# Antibody Fv designs against a putative Se/S carrier protein-like domain-containing protein from Clostridia

Target sequence: MRKKERKAVITFQNTTSAMAMEKLCKEKGISGRIIPVPRCITAGCGLAWSANPEVRFELENFMEENHIGYDQIYEIEI

Starting Fv, numbered sequentially along each chain: VH: QVQLQQSGPELVRPGASVKMSCKASGYTFTLYSMHWVKQRPGQALEWIGMIYAGNDKTTLNQKFRGKATLNVDKSSNTAYMQLSSLTSEDSAVYYCARLRHPEAYWGQGTTLTVSS VL: DIQMTQSPASLSASVGETVTITCRASENINDRLTWYQQKQGKSPQLLVYNADSLAEGVPSRFSGSGSGTQFSLKINSLQPEDFGGYFCQHRHNLQRTFGGGTKLEVK

All structures and changes in binding described here come from computation, and none has been measured.

## CDR-L3 and CDR-H2

The first mutant carries light-chain R91Q and H92D, and its predicted binding is weaker than that of the starting design, which serves as the reference. Light-chain R91 hydrogen-bonds to target N61 and forms a salt bridge with target E64, while H92 only grazes target Y70, D71 and Q72. The mutant cannot be placed reliably. Removing a positive charge and adding a negative one probably suits this acidic surface poorly.

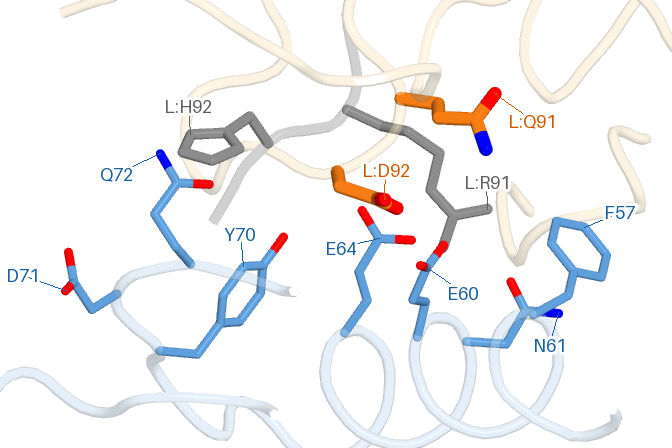
Light-chain R91Q and H92D overlaid on the earlier pose near target N61, E64 and D71, with old side chains gray, new ones orange and target residues blue. In every panel, a dashed line is a polar contact in that particular model; a bond that most other predictions lack is treated as absent in the text.

Heavy-chain T59S with light-chain H92Q also underperforms in silico. In the reference, heavy-chain T59 hydrogen-bonds to target H67. Serine keeps the hydroxyl but lacks the methyl group that may orient it. With no dependable pose, its effect cannot be separated from that of the light-chain glutamine.

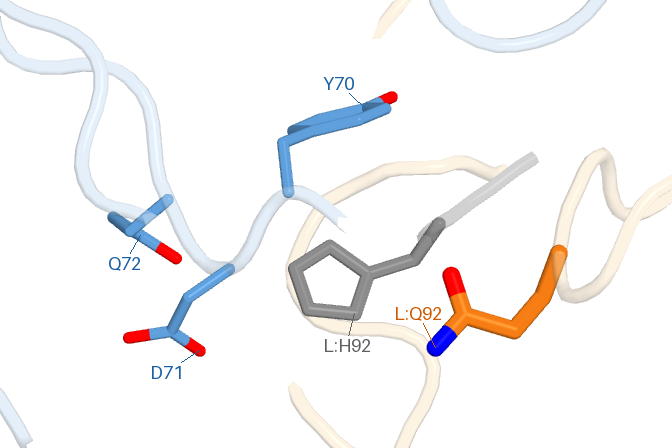
Light-chain H92Q beside target Y70, D71 and Q72.

Pairing heavy-chain M50Q and K57Q is predicted to be damaging. M50 rests against target E64, and K57 lies along target H67, hydrogen-bonding to it through the backbone. The mutant's position is uncertain, but glutamine may be a poor substitute for the nonpolar stretches of these side chains.

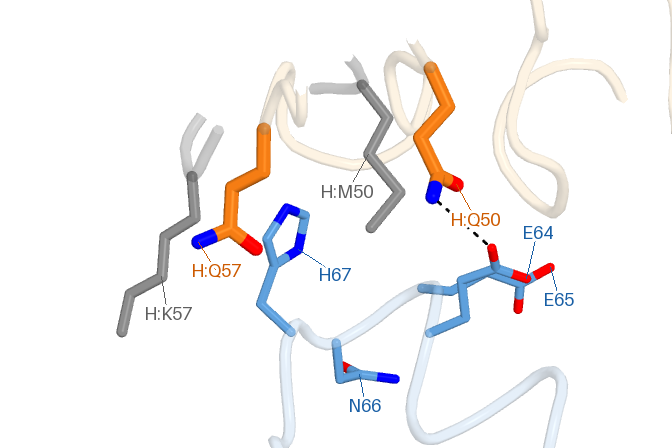
Heavy-chain M50Q and K57Q with target E64, E65, N66 and H67.

## CDR-H1 and the light-chain loops

With heavy-chain S33P and light-chain D31L, the modelled interface deteriorates. Heavy-chain S33 sits just within reach of target E64, E65 and H67, and light-chain D31 forms a salt bridge with target R56, although it is also near target E60. No clear binding mode emerges. Leucine cannot keep the salt bridge, and proline may distort CDR-H1.

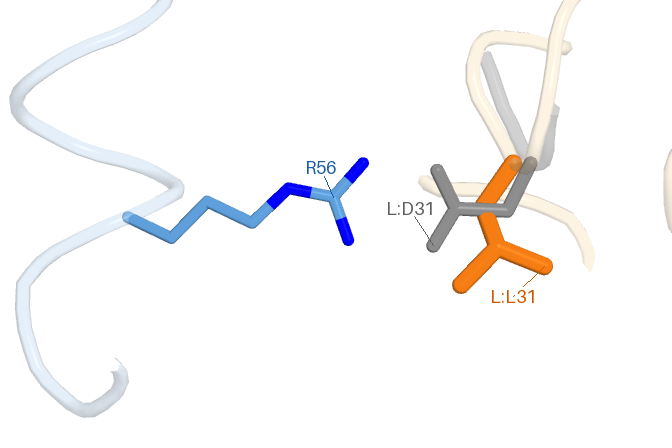
Light-chain D31L, superimposed on the earlier pose, next to target R56.

The mutant combining heavy-chain S33Y and light-chain R91K is expected to be a weaker binder. Lysine preserves the charge but lacks the broad guanidinium group with which arginine reaches both target N61 and E64. Tyrosine, meanwhile, may crowd the serine's site. The pose is too doubtful to tell which matters.

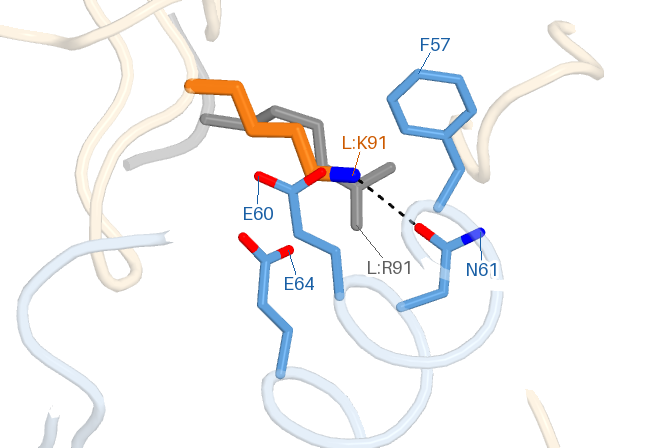
Light-chain R91K among target F57, E60, N61 and E64.

Predicted binding is weaker for heavy-chain Y32F plus light-chain L94E. Heavy-chain Y32 has no consistent contact with the target, whereas light-chain L94 nestles against target E64, H67 and G69. The mutant has no trustworthy placement, plausibly because a carboxylate replaces a nonpolar group right beside target E64.

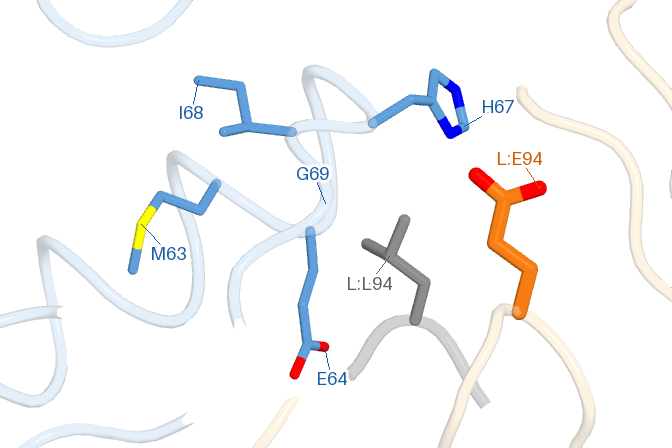
Light-chain L94E facing target E64, H67 and G69.

Light-chain R91V and L94F together underperform in silico, so the starting design remains the reference. Valine cannot make the arginine's polar contacts with target N61 and E64. Phenylalanine is hydrophobic like leucine, but its rigid ring may fit poorly against target H67 and G69. Without a convincing pose, both explanations are tentative.

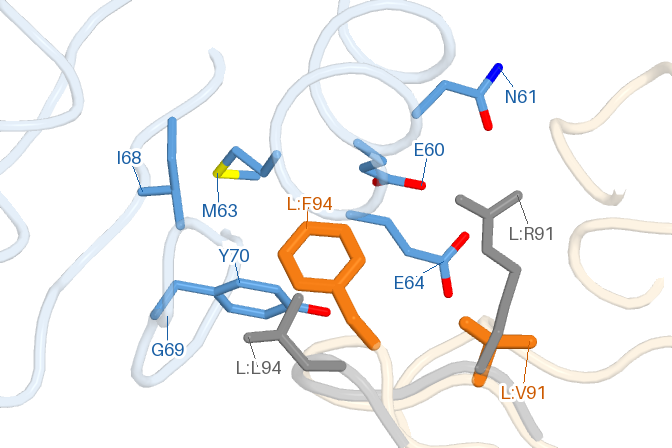
Light-chain R91V and L94F laid over the earlier pose, with target N61, E64 and G69.

## CDR-H3 and CDR-L3 along the target helix

Heavy-chain H101S with light-chain R96K is predicted to be advantageous, and this mutant becomes the reference. Heavy-chain H101 leaned on target F57, whereas the smaller serine only brushes target N61. Light-chain K96 keeps the salt bridge to target E64 and also lies against that side chain, and light-chain H92 settles onto target Y70. However, heavy-chain R100 loses its salt bridge to target E58, and light-chain R91 its hydrogen bond to target N61. This mixed exchange does not clearly explain the gain.

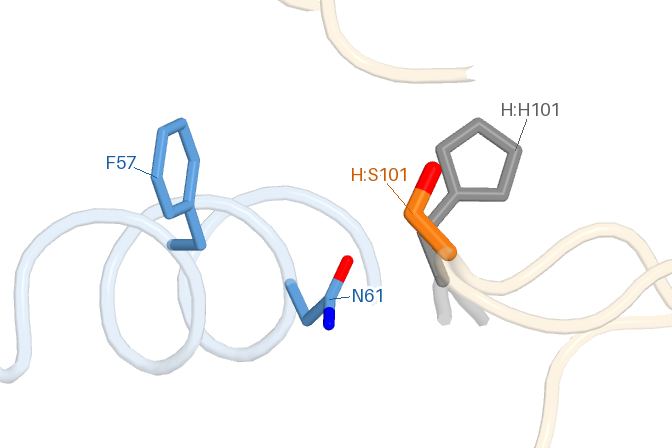
Heavy-chain H101S near target F57 and N61.

Adding heavy-chain S33T and light-chain L94E makes predicted binding much weaker, and neither replacement is kept. Heavy-chain S33 has only slight contact with target E65, though threonine's extra methyl group could crowd it. The model cannot settle on a pose, and the likelier problem is again glutamate in place of leucine next to target E64.

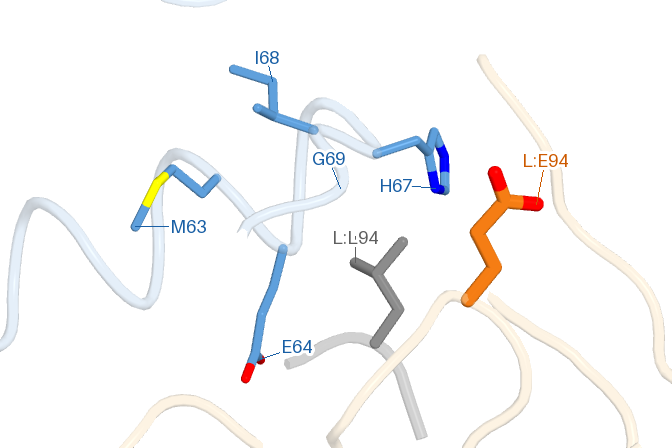
Light-chain L94E close to target E64, H67 and G69.

For light-chain N28L and L94I, the modelled interface deteriorates sharply and no reliable pose remains. In the reference, the backbone of N28 hydrogen-bonds to target Q72, which leucine could in principle do too. Isoleucine at position 94 branches closer to the backbone than leucine, so shape may matter as well as hydrophobicity, although neither replacement is tested alone.

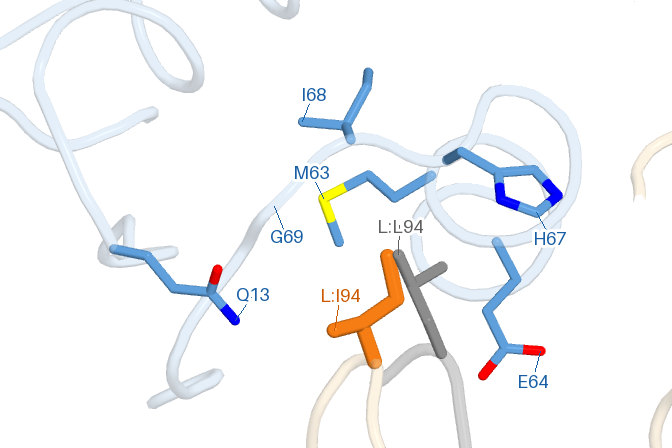
Light-chain L94I with target Q13, E64, H67 and G69.

## CDR-H2 and the loop after the helix

The mutant with heavy-chain Y52S and K57Y outperforms the reference in silico and takes its place. Y52 lay against target E65, while serine makes only glancing contact with target E65 and H67. Y57 takes over the lysine's packing on target H67, offering a flat ring to the imidazole. Heavy-chain S33 now hydrogen-bonds to both target residues. Removing the bulk at position 52 may let the helix end approach CDR-H1, but the gain belongs to the pair.

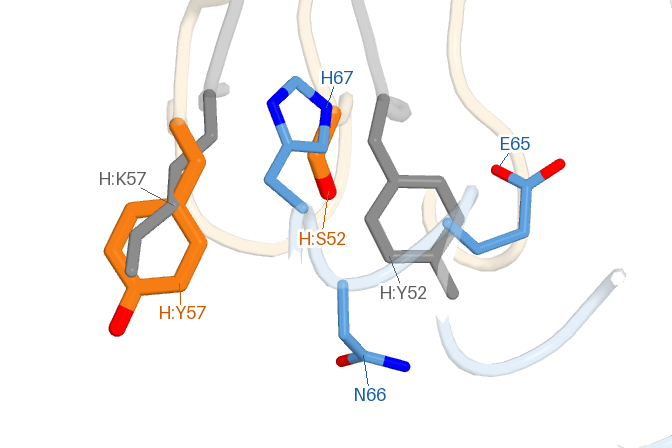
Heavy-chain Y52S and K57Y around target E65, N66 and H67.

Heavy-chain I51L with light-chain N93G is expected to give a weaker binder. Heavy-chain position 51 stays marginal to target H67. Light-chain glycine keeps the backbone hydrogen bond to target Y70, but loses the asparagine's packing and its side-chain bond to that residue's backbone. Light-chain H92 also leaves target Y70. New contacts with target E65, N66 and Q72 apparently do not compensate.

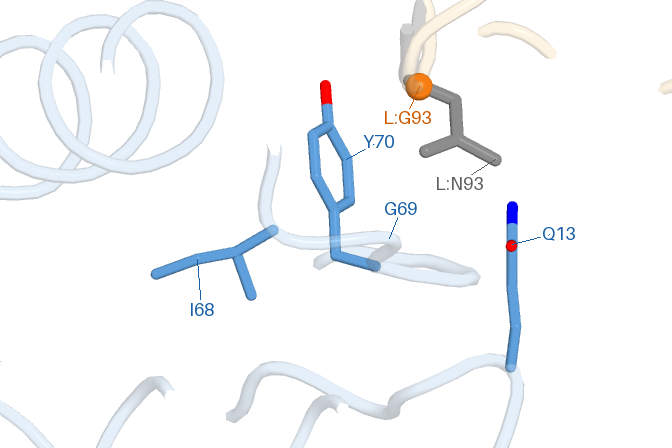
Light-chain N93G beside target I68, G69 and Y70.

Heavy-chain S33Y combined with light-chain L94F is predicted to be highly damaging. In this reference, heavy-chain S33 hydrogen-bonds to target E65 and H67, and light-chain L94 fits against target H67, I68 and G69. The mutant cannot be positioned with confidence, which suggests that one or both sites lack room for an aromatic ring.

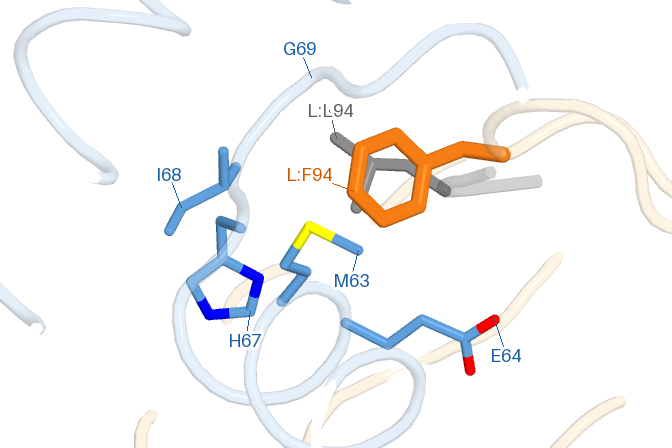
Light-chain L94F against target H67, I68 and G69.

## CDR-L1 and the heavy-chain periphery

Heavy-chain I51R and light-chain R32K are predicted to be tolerated, with no clear gain, so the reference stands. The heavy-chain arginine finds no steady partner. Light-chain K32 retains the packing and salt bridge with target E60 but gives up the bridge to target E64. Contacts with target N66 and Q72 appear, while light-chain N50 leaves target F57. A positive charge at target E60 may be the main need here.

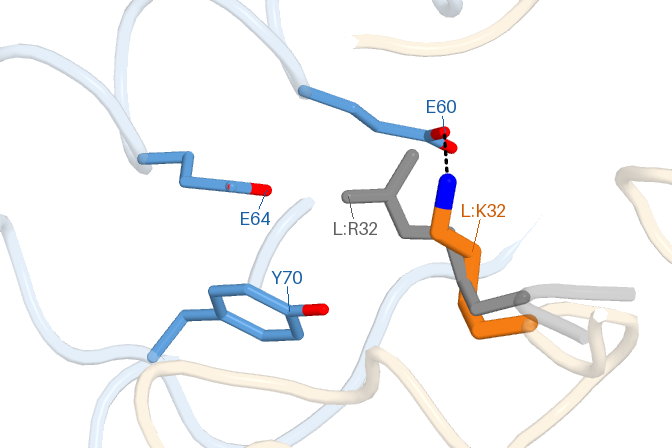
Light-chain R32K with target E60, E64 and Y70.

Predicted binding is essentially unchanged by heavy-chain L31R and T58Y, which are not carried forward. Old and new residues alike merely skim the target, position 31 at E65 and position 58 at H67. Heavy-chain H35 gains a hydrogen bond to target E64 as heavy-chain S33 loses its bonds to target E65, perhaps an even trade.

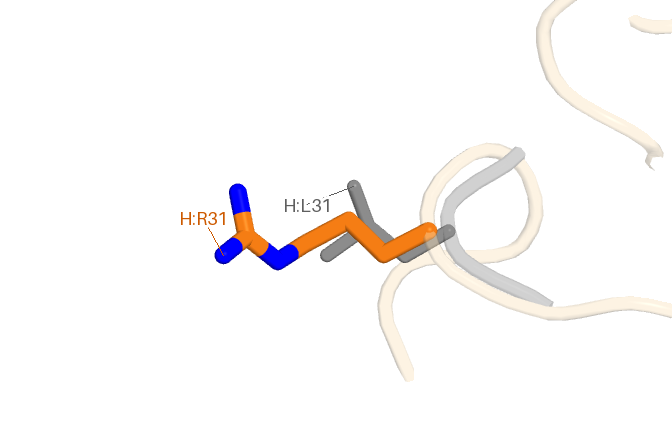
Heavy-chain L31R, with no target residue near enough to be drawn.

Light-chain N30L plus R32N is expected to be a far weaker binder and yields no credible pose. N30 hydrogen-bonds to target Q72 and the backbone of target I73, which a leucine side chain cannot do. Asparagine at position 32 has neither the charge nor the reach for salt bridges to target E60 and E64. Either loss could loosen CDR-L1.

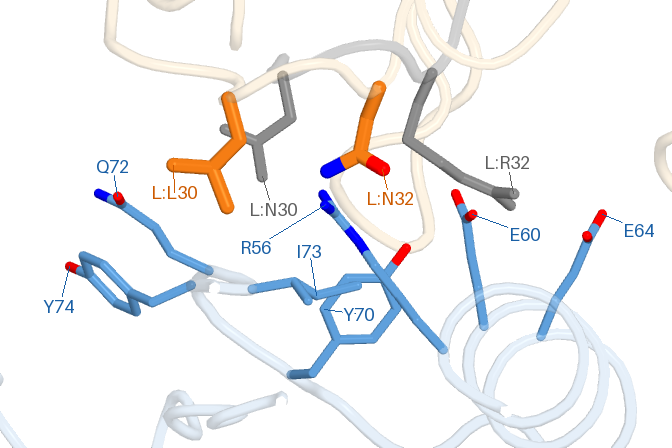
Light-chain N30L and R32N near target E60, E64, Q72 and I73.

## Contacts around target F57, N61 and E64

With heavy-chain P102D and light-chain K96R, the modelled interface improves, making this mutant the reference. Heavy-chain D102 lies against target F57 as the proline did, and the restored light-chain arginine keeps the salt bridge to target E64. Heavy-chain S101 gains a hydrogen bond to target N61, perhaps because CDR-H3 is freer without proline. Heavy-chain S33 trades its bonds to target E65 and H67 for one to the backbone of target E64, and heavy-chain S52 bonds to the backbone of target E65. Neither replacement can be credited alone.

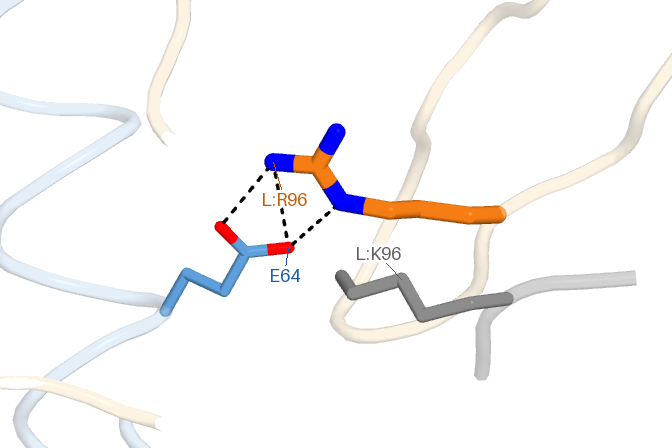
Light-chain K96R opposite target E64.

Light-chain R91H and L94G make predicted binding weaker and are dropped. R91 packs against target E60 and N61, hydrogen-bonds to N61 and forms salt bridges with E60 and E64, whereas histidine offers just a hydrogen bond to E60. Glycine gives up the leucine's packing on target E64, H67, I68 and G69. Heavy-chain S33, S52 and T59 lose hydrogen bonds too, suggesting a wider shift that new light-chain contacts with target G69 and Y70 do not offset.

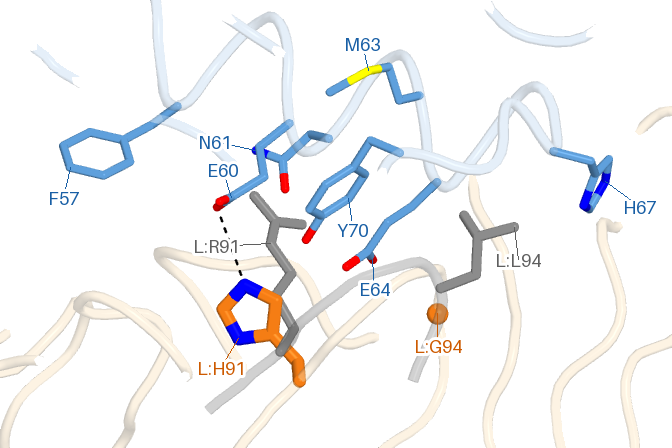
Light-chain R91H and L94G with target E60, N61, E64 and H67.

## The whole interface

The best design overall carries heavy-chain Y52S, K57Y, H101S and P102D, with the light chain back at its starting sequence. Its predicted binding is much stronger than at the start, and the modelled interface is moderately confident.

Final Fv sequence: VH: QVQLQQSGPELVRPGASVKMSCKASGYTFTLYSMHWVKQRPGQALEWIGMISAGNDYTTLNQKFRGKATLNVDKSSNTAYMQLSSLTSEDSAVYYCARLRSDEAYWGQGTTLTVSS VL: DIQMTQSPASLSASVGETVTITCRASENINDRLTWYQQKQGKSPQLLVYNADSLAEGVPSRFSGSGSGTQFSLKINSLQPEDFGGYFCQHRHNLQRTFGGGTKLEVK

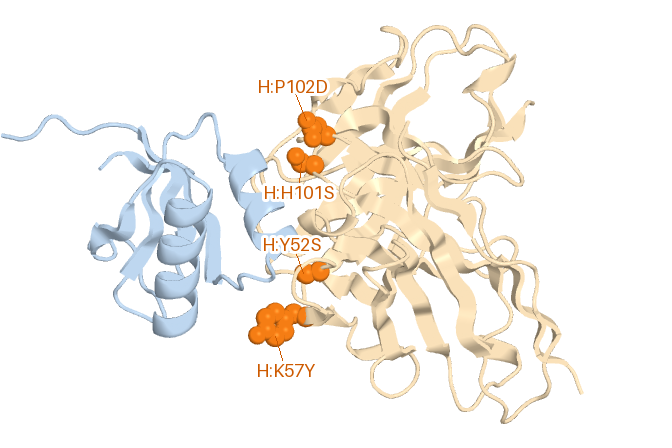
The final complex, with the target pale blue, the binder pale orange and side chains that differ from the start as orange spheres.

## What the target wants from a binder

The predictions favor long, positive side chains facing the target's acidic helix. Light-chain R32, R91 and R96 cover target E60 and E64, and heavy-chain R100 covers target E58 and E65. Lysine appears workable at light-chain positions 32 and 96, but every mutant that replaces R91 underperforms in silico. Light-chain D31 supplies the opposite charge for target R56.

At the target loop after the helix, the models favor leucine at light-chain position 94 against target H67, I68 and G69, and asparagine at light-chain position 93 for target Y70. Target H67 is met by the ring of heavy-chain Y57 and the hydroxyl of heavy-chain T59. Small polar residues suit heavy-chain positions 33, 52 and 101, where serines hydrogen-bond to the backbone of target E64 and E65 and to target N61. Heavy-chain S101 and D102 also rest against target F57.

The predictions argue against removing positive charge near target E60 and E64, enlarging heavy-chain S33, stripping the polar side chains from light-chain N30 or N93, and replacing light-chain L94, even with another hydrophobic residue. Because all replacements come in pairs, these preferences for single positions remain inferences.